User: The target is an RHS repeat-associated core domain-containing protein from Betaproteobacteria, and this sequence may be only one domain of it: MVNTYNNAGRLIQLQRGAAITQYSYNALGQRLQKTNGNGTLRYVYDQAGHLLGEYQANGTAIQETIWLGDMPIAVIKPSADPQNPATYYVWADHLGTPRQITAAANNQLVWRWDSEAFGDTLPNQDPSNSGTTFVYNLRFPGQYYDQESGHFYNYFQDYDPATGRYVESDPIGLDGWSFSTYGYVGGSCLVV
The starting design is a 63-residue minibinder: MYKNIQVIIIDKKGKPREFKAPMKLEDLLKIYPELKKIDFVYRTVYVGKDKDGNIIILIIPKQ

Backbone model:
């Protein structure tokens, strides 16, 4: 496995045998795109830095997260009827970590993640044994599970709430650190 | 012209209830004046809390 990084220390290419995945970043240092043999995935963020959605290169939504403040509360995914997308409710813990996801249509549990700390387990993507997996990659606040690398991407990394700006070239995430007094509270205090 | 506005209300116990409102968006926003807008590609969402602490989600298609 070969990892290539840009001058800011961000992963820009991952090679696992013949499989090559390429990552790009916007001017704020947020991961913008991921491209491999399966296509291109685009990431979109709101002004507060929350991961708002994931899209195919052609603009087709893969999923979109509805944020109430720093709390993910619902997910929208495409359905067979584009006028009636599929809605799912996110049941997060007090830190904003997604723990359970239910389908709005039938209240079925479609996703569960029981990991306590460090994210040492994968979620159950079909806890009701429906035969269909539900994919959701958000983990602890500001963390996205990147399947190709098997690691978390910290999209809140380098965010300075005191200035409202992202601090580039700081690969140490705010998650799990309580040193910061910059006014960012929820996601940076994972022990609460 | 009225749109089919999906209304989701999640009470303080976390129980969701859904329906389609036969109302204009502007009238819903008068009932729920503190919602914040999220502008997605194919829909607009308004989200926030009402005066009783219930979570309110309005989902409006853009077409």
């Amino acid at each position: 496995m070969v990892n290539t990084y840009n001058n800011a220390g961000r992963l820009i290419q991952l090679q696992r045998g013949a499989a090559i995945t390429q990552y790009s970043y916007n001017a704020l240092g947020q991961r913008l795109q991921k491209t491999n043999g399966n296509g291109t995935l685009r990431y979109v963020y709101d002004q507060a830095g929350h991961l708002l959605g994931e899209y195919q290169a052609n603009g087709t939504a893969i999923q979109e997260t509805i944020w109430l403040g720093d709390m993910p509360i619902a997910v929208i995914k495409p359905s067979a009827d584009p006028q009636n997308p599929a809605t799912y409710y996110v049941w997060a813990d007090h830190l904003g970590t997604p723990r359970q996801i239910t389908a709005a249509a039938n209240n079925q549990l479609v996703w569960r993640w029981d990991s306590e700390a460090f994210g040492d387990t994968l979620p159950n993507q079909d806890p009701s044994n429906s035969g269909t997996t539900f994919v959701y990659n958000l983990r602890f606040p500001g963390q996205y599970y990147d399947q190709e690398s098997g690691h978390f991407y910290n999209y809140f990394q380098d965010y300075d709430p005191a200035t409202g700006r992202y601090v580039e070239s700081d690969p140490i995430g705010l998650d799990g650190w309580s040193f910061s007094t910059y006014g960012y509270v929820g996601g940076s205090c994972l022990v609460v | 012209m009225y749109k089919n506005i999906q209304v989701i209300i999640i009470d303080k116990k976390g129980k969701p209830r859904e329906f389609k409102a036969p109302m204009k968006l502007e009238d819903l926003l008068k009932i729920y004046p503190e919602l914040k807008k999220i502008d997605f590609v194919y829909r607009t969402v308004y989200v926030g809390k009402d005066k009783d602490g219930n979570i309110i989600i309005l989902i409006i298609p853009k077409q």
Where does the binder sit, and what holds it there?

Model: It sits on a largely hydrophobic face of the target's strands, with L52, Y55, I66, L68, I73, I76 and Y89 all in play. Nearby loops add G59, N84 and P85. On the binder, I38, V45, V47, I55 and I57 supply aliphatic contacts. F40, in a loop, covers L52, E64, T65 and I66, while V41 beside it touches Y55. R43 forms a salt bridge with the target's E64 and lies against I76 and P85. At another edge, I8 and P16 meet Y89, and E18 hydrogen-bonds to it. Everything here, structures and binding outcomes alike, is computed; none of it has been measured.

User: Start with V41L, in the binder's loop. What does the longer side chain do?

Model: V41 rests against the target's Y55. The predicted effect of V41L is positive, so this variant becomes the reference. L41 keeps Y55 and also reaches G59, and elsewhere the binder's K20 gains a hydrogen bond to N84. A likely reason is that leucine, one carbon longer than valine, covers more of this nonpolar patch.

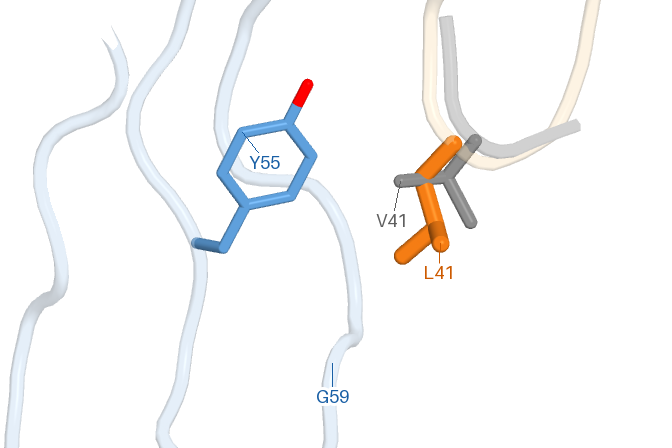
V41L on the binder, with the old side chain in gray, the new one in orange and the target's Y55 and G59 in blue. The close-ups each come from a single predicted structure, whose polar contacts are dashed; only those that persist from model to model count as bonds in the text.

User: Next door is F40. What happens with F40W, which swaps one aromatic for a larger one?

Model: F40 lies over the target's L52, E64, T65 and I66. F40W is expected to be a much weaker binder, and the reference stays as it is. The puzzle is that W40 keeps all of those neighbors and adds I76. Perhaps the bulkier indole fits this spot poorly, but the contact list itself doesn't show why.

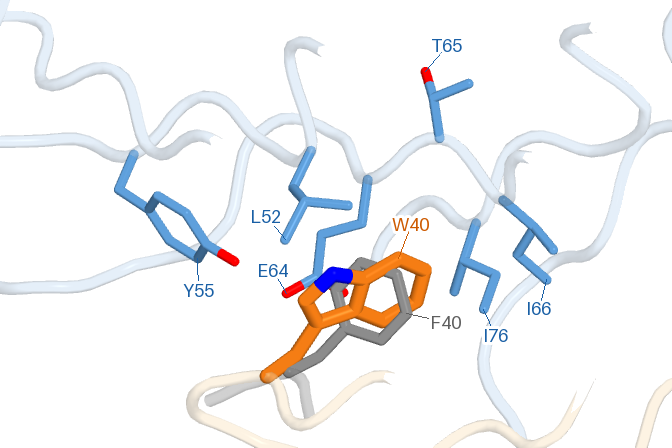
F40W on the binder, near the target's L52, Y55, E64, T65, I66 and I76.

User: Now P22K, on the binder's second strand. Does P22 touch the target at all?

Model: Not in any lasting way. Even so, P22K is predicted to boost binding, and it joins V41L in the reference. K22 doesn't make a steady contact either, so the interface offers no explanation. The gain may come from the binder itself, but that is a guess.

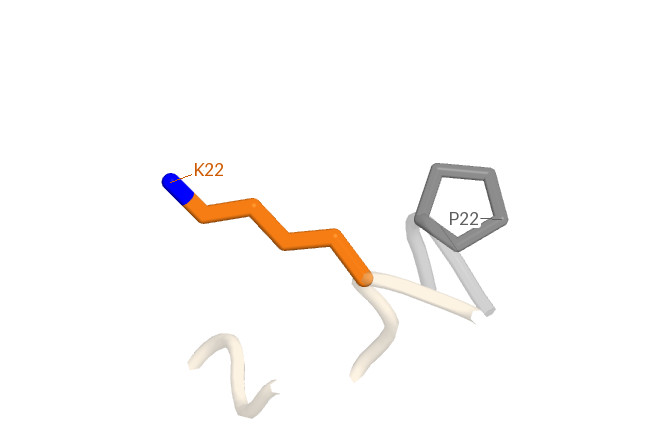
P22K on the binder, where no target residue is close enough to be drawn.

User: The next variant carries V45A/K49R/I57V, all on the strands. What do the three original residues do, and what follows?

Model: V45 sits against the target's I66, I57 against I73, and K49 only grazes L68. Together, the three mutations are expected to hurt, so the reference is kept. A45 loses its steady contact, V57 shifts from I73 to I66, and R49 still just grazes L68. The binder's Q6 does pick up a hydrogen bond to T87. Two of the three changes shorten aliphatic side chains on a greasy surface, which plausibly costs buried contact, though the individual effects can't be separated.

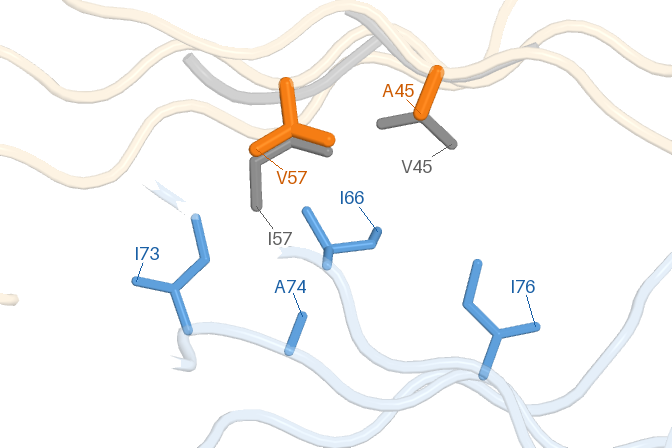
I57V and V45A on the binder, near the target's I66, I73, A74 and I76.

User: What about I38Y/V45L/I59Y, which puts two tyrosines and a leucine on the strands?

Model: In the reference, I38 touches L52 and I66, V45 touches I66, and I59 brushes I66, I76 and T87. The modelled interaction gets much weaker, and the reference doesn't change. The model no longer settles on a trustworthy placement for this variant, so there are no new contacts to interpret. Two added tyrosines bring bulk and polar hydroxyls to a hydrophobic area, which may be part of the problem, but no single mutation can be blamed here.

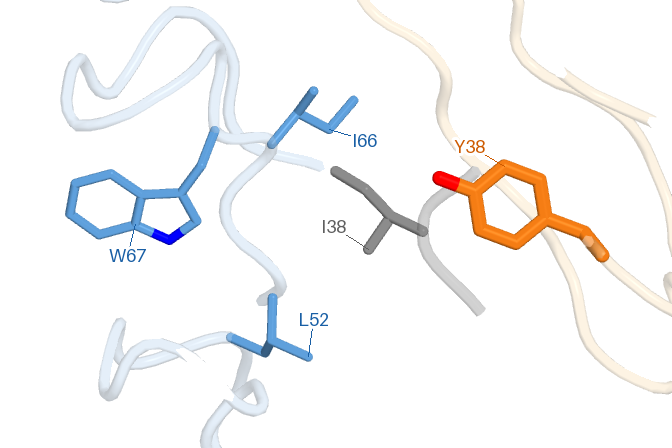
I38Y on the binder, with the variant laid onto the earlier design's pose near the target's L52, I66 and W67.

User: P16R/R17Y/R43Y changes the charge pattern. What do those residues do beforehand?

Model: P16 rests on the target's Y89, R17 has no steady contact, and R43 pairs with E64 while lying against I76 and P85. This variant is expected to be a far weaker binder, and it isn't carried forward. R16 still meets Y89, and Y17 remains without a partner. Y43 stays near E64, I76 and P85 and hydrogen-bonds to E64, but an uncharged tyrosine can't replace the salt bridge. That loss is a reasonable suspect, though not an isolated one. The neighboring Y42 also loses its contacts with G59, while K49 gains one with L68.

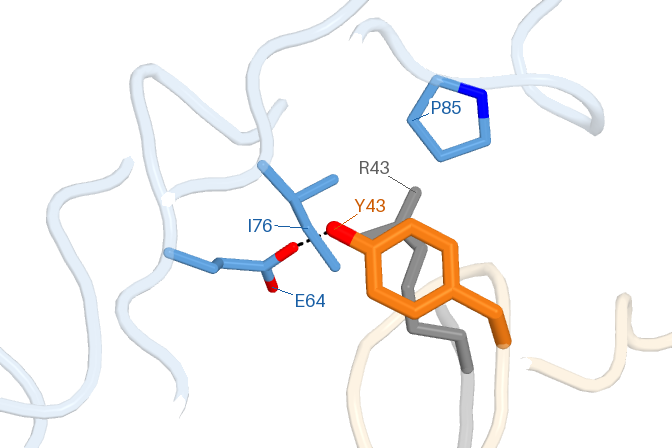
R43Y on the binder, near the target's E64, I76 and P85.

User: I38F is a single mutation at a position we've already seen. How does it do alone?

Model: I38 lies against the target's L52 and I66. On its own, I38F is predicted to diminish binding sharply, so isoleucine stays in the reference. F38 keeps L52 but trades I66 for W67, and the binder's F40 loses its contacts with T65 and I66. The larger ring probably crowds this area and disturbs F40. Unlike the previous result at this position, this one can be assigned to the I38 change.

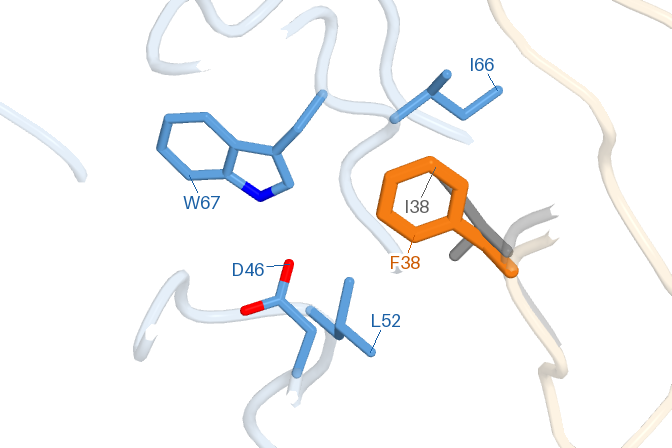
I38F on the binder, near the target's D46, L52, I66 and W67.

User: G53I swaps the smallest residue for a branched hydrophobic one. Is G53 near the target?

Model: G53 is on the fifth strand but makes no steady contact with the target. The predicted effect is neutral, and the reference keeps G53. I53 makes no steady contact either, which fits a position away from the interface.

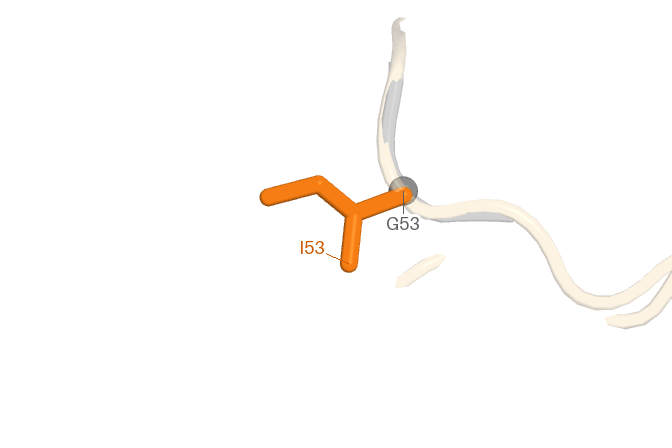
G53I on the binder, where no target residue is close enough to be drawn.

User: And E18V, which removes a negative charge from the second strand?

Model: In the reference, E18 only skims the target's Y89 and A104; the hydrogen bond to Y89 seen in the starting design is no longer listed. The predicted effect of E18V is negative, and E18 is retained. V18 has a slight contact with Y89 and none with A104, while the binder's K49 gains L68. Losing the carboxylate may matter at this partly polar edge, but such light contacts make that a tentative reading.

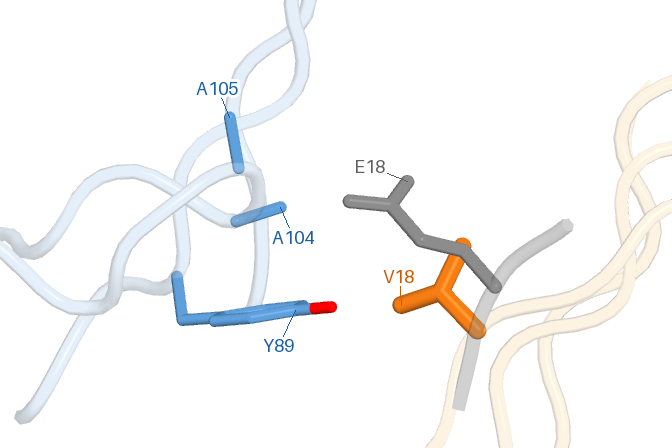
E18V on the binder, near the target's Y89, A104 and A105.

User: K12R keeps the positive charge in a loop. Does it alter anything?

Model: K12 has no steady target contact. The variant is expected to bind about as well as the reference, which is left as it is. R12 also finds no lasting partner. With the charge preserved and no interface contact at stake, a flat result is unsurprising.

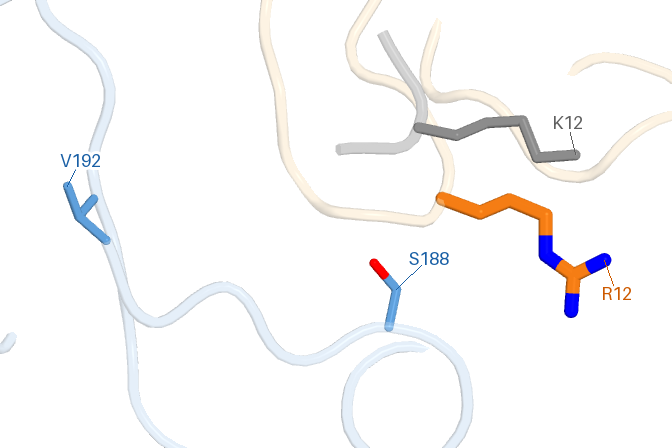
K12R on the binder, near the target's S188 and V192.

User: What does G48F do, given that it places a large ring on the fourth strand?

Model: G48 barely meets the target's L68. G48F is predicted to make a much weaker binder, and glycine remains in the reference. F48 gains no steady contact of its own, and the adjacent V47 loses I66. A plausible reading is that the ring needs room this site doesn't have, at the expense of its neighbor.

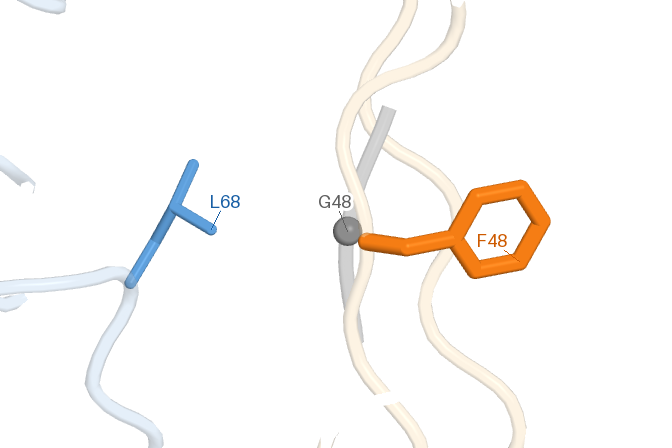
G48F on the binder, near the target's L68.

User: K20R is another swap between positively charged residues, this time at the interface. What is at stake?

Model: K20 hydrogen-bonds to the target's N84, the contact that appeared with V41L. Binding is predicted to hold level with K20R, and the reference keeps lysine. R20 makes the same hydrogen bond, so either side chain appears able to serve here.

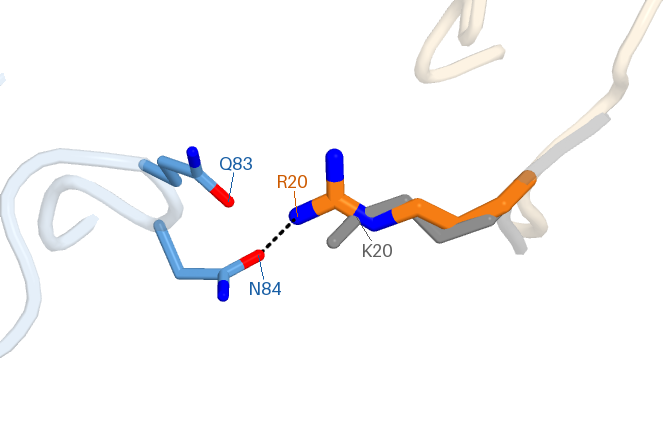
K20R on the binder, near the target's Q83 and N84.

User: I57L changes only the shape of an aliphatic side chain. How does the target respond?

Model: I57 sits against the target's I73. I57L is expected to hurt, so it is set aside. Yet L57 keeps I73 and adds I66, and K49 gains L68. The added contacts don't explain the loss. Leucine branches differently from isoleucine and may fit less well, but the lesson is mainly that touching more residues needn't mean stronger predicted binding.

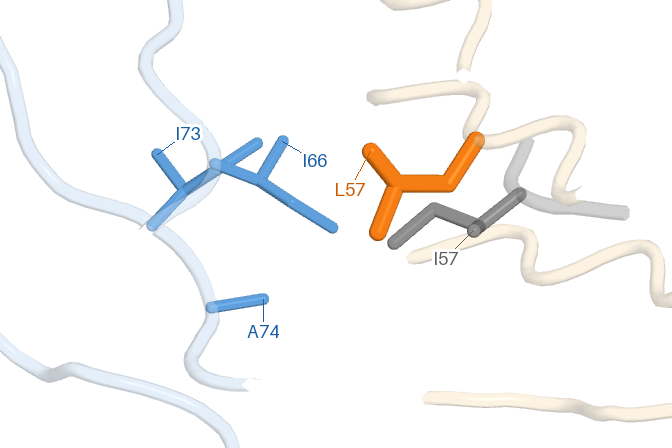
I57L on the binder, near the target's I66, I73 and A74.

User: Now I38M/Y42F/I55F together. What do the originals contribute?

Model: I38 covers L52 and I66, and I55 meets L68. Y42 lies against G59, and its side chain hydrogen-bonds to that residue's backbone. For the triple variant, the modelled interaction becomes far weaker, and the reference is retained. M38 moves to I66 and W67, giving up L52. F42 touches Y55 and G59, and F55 still meets L68. Phenylalanine has no hydroxyl, so the hydrogen bond to G59 is gone. That may contribute, but the three effects are entangled.

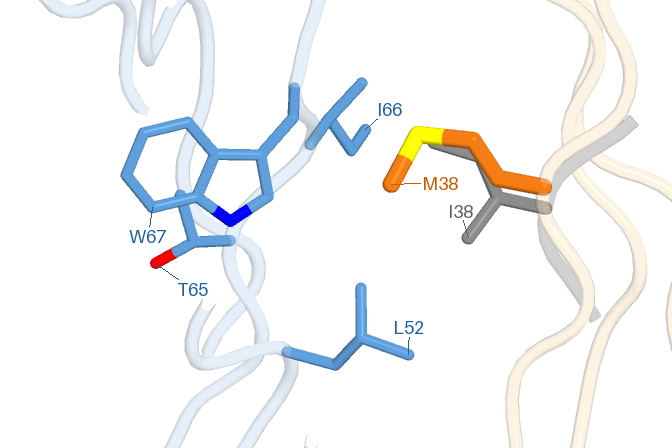
I38M on the binder, near the target's L52, T65, I66 and W67.

User: E18D/I55L/P61S looks gentler. What are the starting contacts, and does it help or hurt?

Model: E18 lightly touches Y89 and A104, I55 rests on L68, and P61 brushes Q83. The variant is expected to be a weaker binder, and none of its mutations is kept. D18 hydrogen-bonds to Y89, L55 moves from L68 to I73, and S61 still brushes Q83. The binder's I10 also gains Y89, and K49 gains L68. On paper that looks like a fair exchange, so the contacts don't account for the drop, and no one mutation can be singled out.

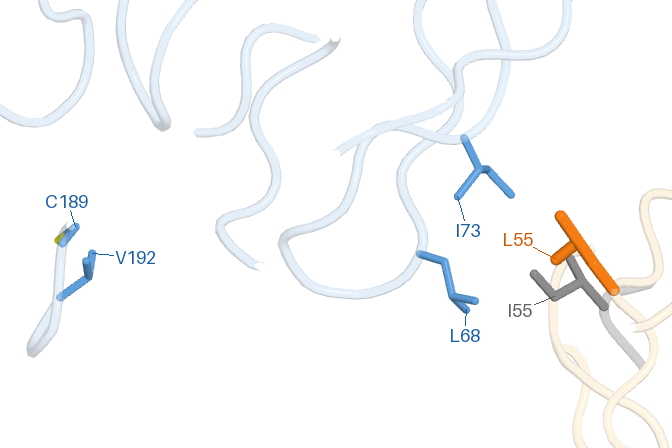
I55L on the binder, near the target's L68, I73, C189 and V192.

User: Then I55V on its own, which trims the same side chain slightly?

Model: I55 sits against the target's L68. The prediction shows essentially no change, and the reference keeps isoleucine. V55 still covers L68. Both side chains are beta-branched and nonpolar, which probably explains why the swap is tolerated.

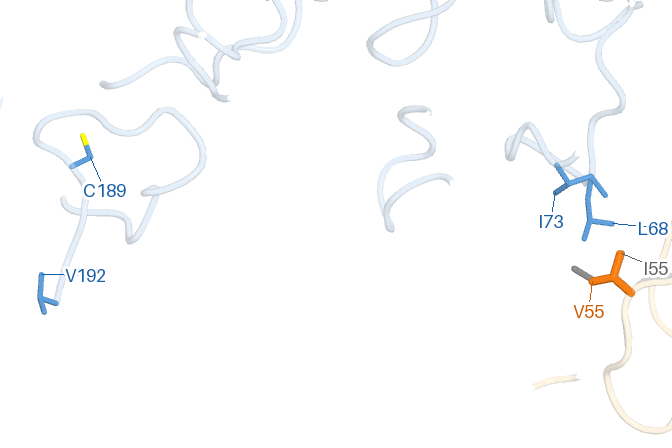
I55V on the binder, near the target's L68, I73, C189 and V192.

User: P16Y/F40V/Y42Q touches two loop residues and the second strand. What do they hold before the change?

Model: P16 meets Y89, F40 spans L52, E64, T65 and I66, and Y42 contacts G59 and hydrogen-bonds to its backbone. This combination is predicted to diminish binding severely, leaving the reference in place. The model gives no reliable placement, so the new side chains can't be assigned contacts. Valine is much smaller than phenylalanine and has no ring to spread over F40's neighbors, which is one possible factor among three changes.

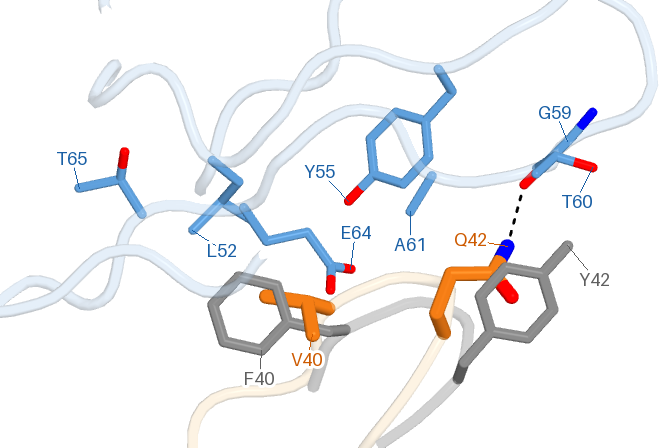
Y42Q and F40V on the binder, near the target's L52, Y55, G59, T60, A61, E64 and T65.

User: And Q6T/M23Y/Y42H, with one change in that same loop and two on the strands?

Model: Q6 only grazes the target's T87, M23 has no steady contact, and Y42 both touches G59 and hydrogen-bonds to its backbone. The three mutations together are expected to help, and this variant becomes the reference. T6 and Y23 make no steady contact. H42 keeps the hydrogen bond to the backbone of G59, though it no longer rests against that residue, and the binder's I59 now sits against I76. Histidine's polar ring can preserve the hydrogen bond, but the source of the gain among the three mutations is unresolved.

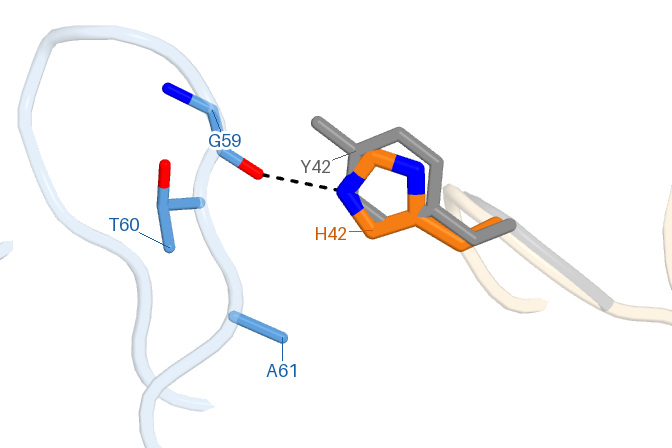
Y42H on the binder, near the target's G59, T60 and A61.

User: Which design comes out best overall, and how does it compare with the start?

Model: The best is the last reference, which carries V41L, P22K and Q6T/M23Y/Y42H. It is expected to be a far stronger binder than the starting design, and its modelled interface is confident. Its sequence is: MYKNITVIIIDKKGKPREFKAKYKLEDLLKIYPELKKIDFLHRTVYVGKDKDGNIIILIIPKQ

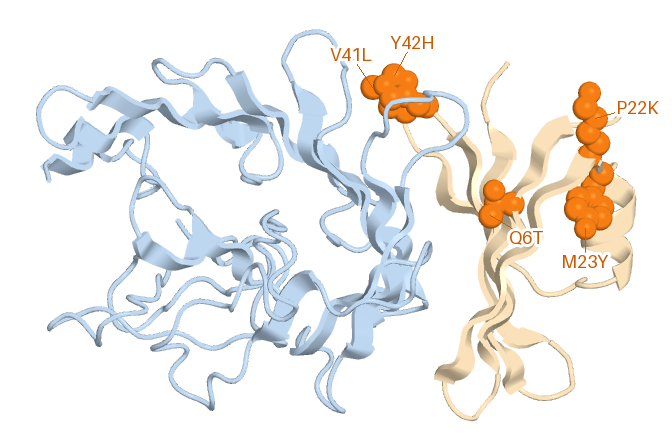
The whole final complex, with the target in pale blue, the binder in pale orange and the side chains that differ from the start as orange spheres.

User: So what does this target want from a binder?

Model: The predictions favor a well-shaped hydrophobic surface with a few polar anchors at its edges. Position 38 wants isoleucine: phenylalanine alone is strongly unfavorable, and tyrosine and methionine appear only in poor combinations. Position 40 favors phenylalanine over L52, E64, T65 and I66; tryptophan alone does badly, while valine is tested only alongside other changes. At 41, leucine is preferred to valine, reaching Y55 and G59.

Along the strands, keep aliphatic side chains at 45, 47, 55 and 57, facing I66, L68 and I73. Isoleucine is the safer choice at 57, since leucine alone is predicted to be worse. Position 55 accepts isoleucine or valine. The evidence at 45 comes only from combinations, and 47 is never changed directly. Keep glycine at 48, where a phenylalanine is costly.

For the polar anchors, R43 pairs with E64 and is worth keeping, although its replacement is never tested alone. At 42, a side chain that can hydrogen-bond to the backbone of G59 looks useful, and histidine belongs to the best design, but its own effect isn't isolated. Lysine or arginine at 20 can reach N84. Glutamate at 18 is preferred to valine, while P16 keeps its place against Y89 without a clean test.

Avoid adding bulk just to collect contacts: F40W and I57L both gain neighbors and are still predicted to bind less well. Positions away from the target deserve attention too, because P22K helps in the predictions without touching it, whereas K12R and G53I make no real difference.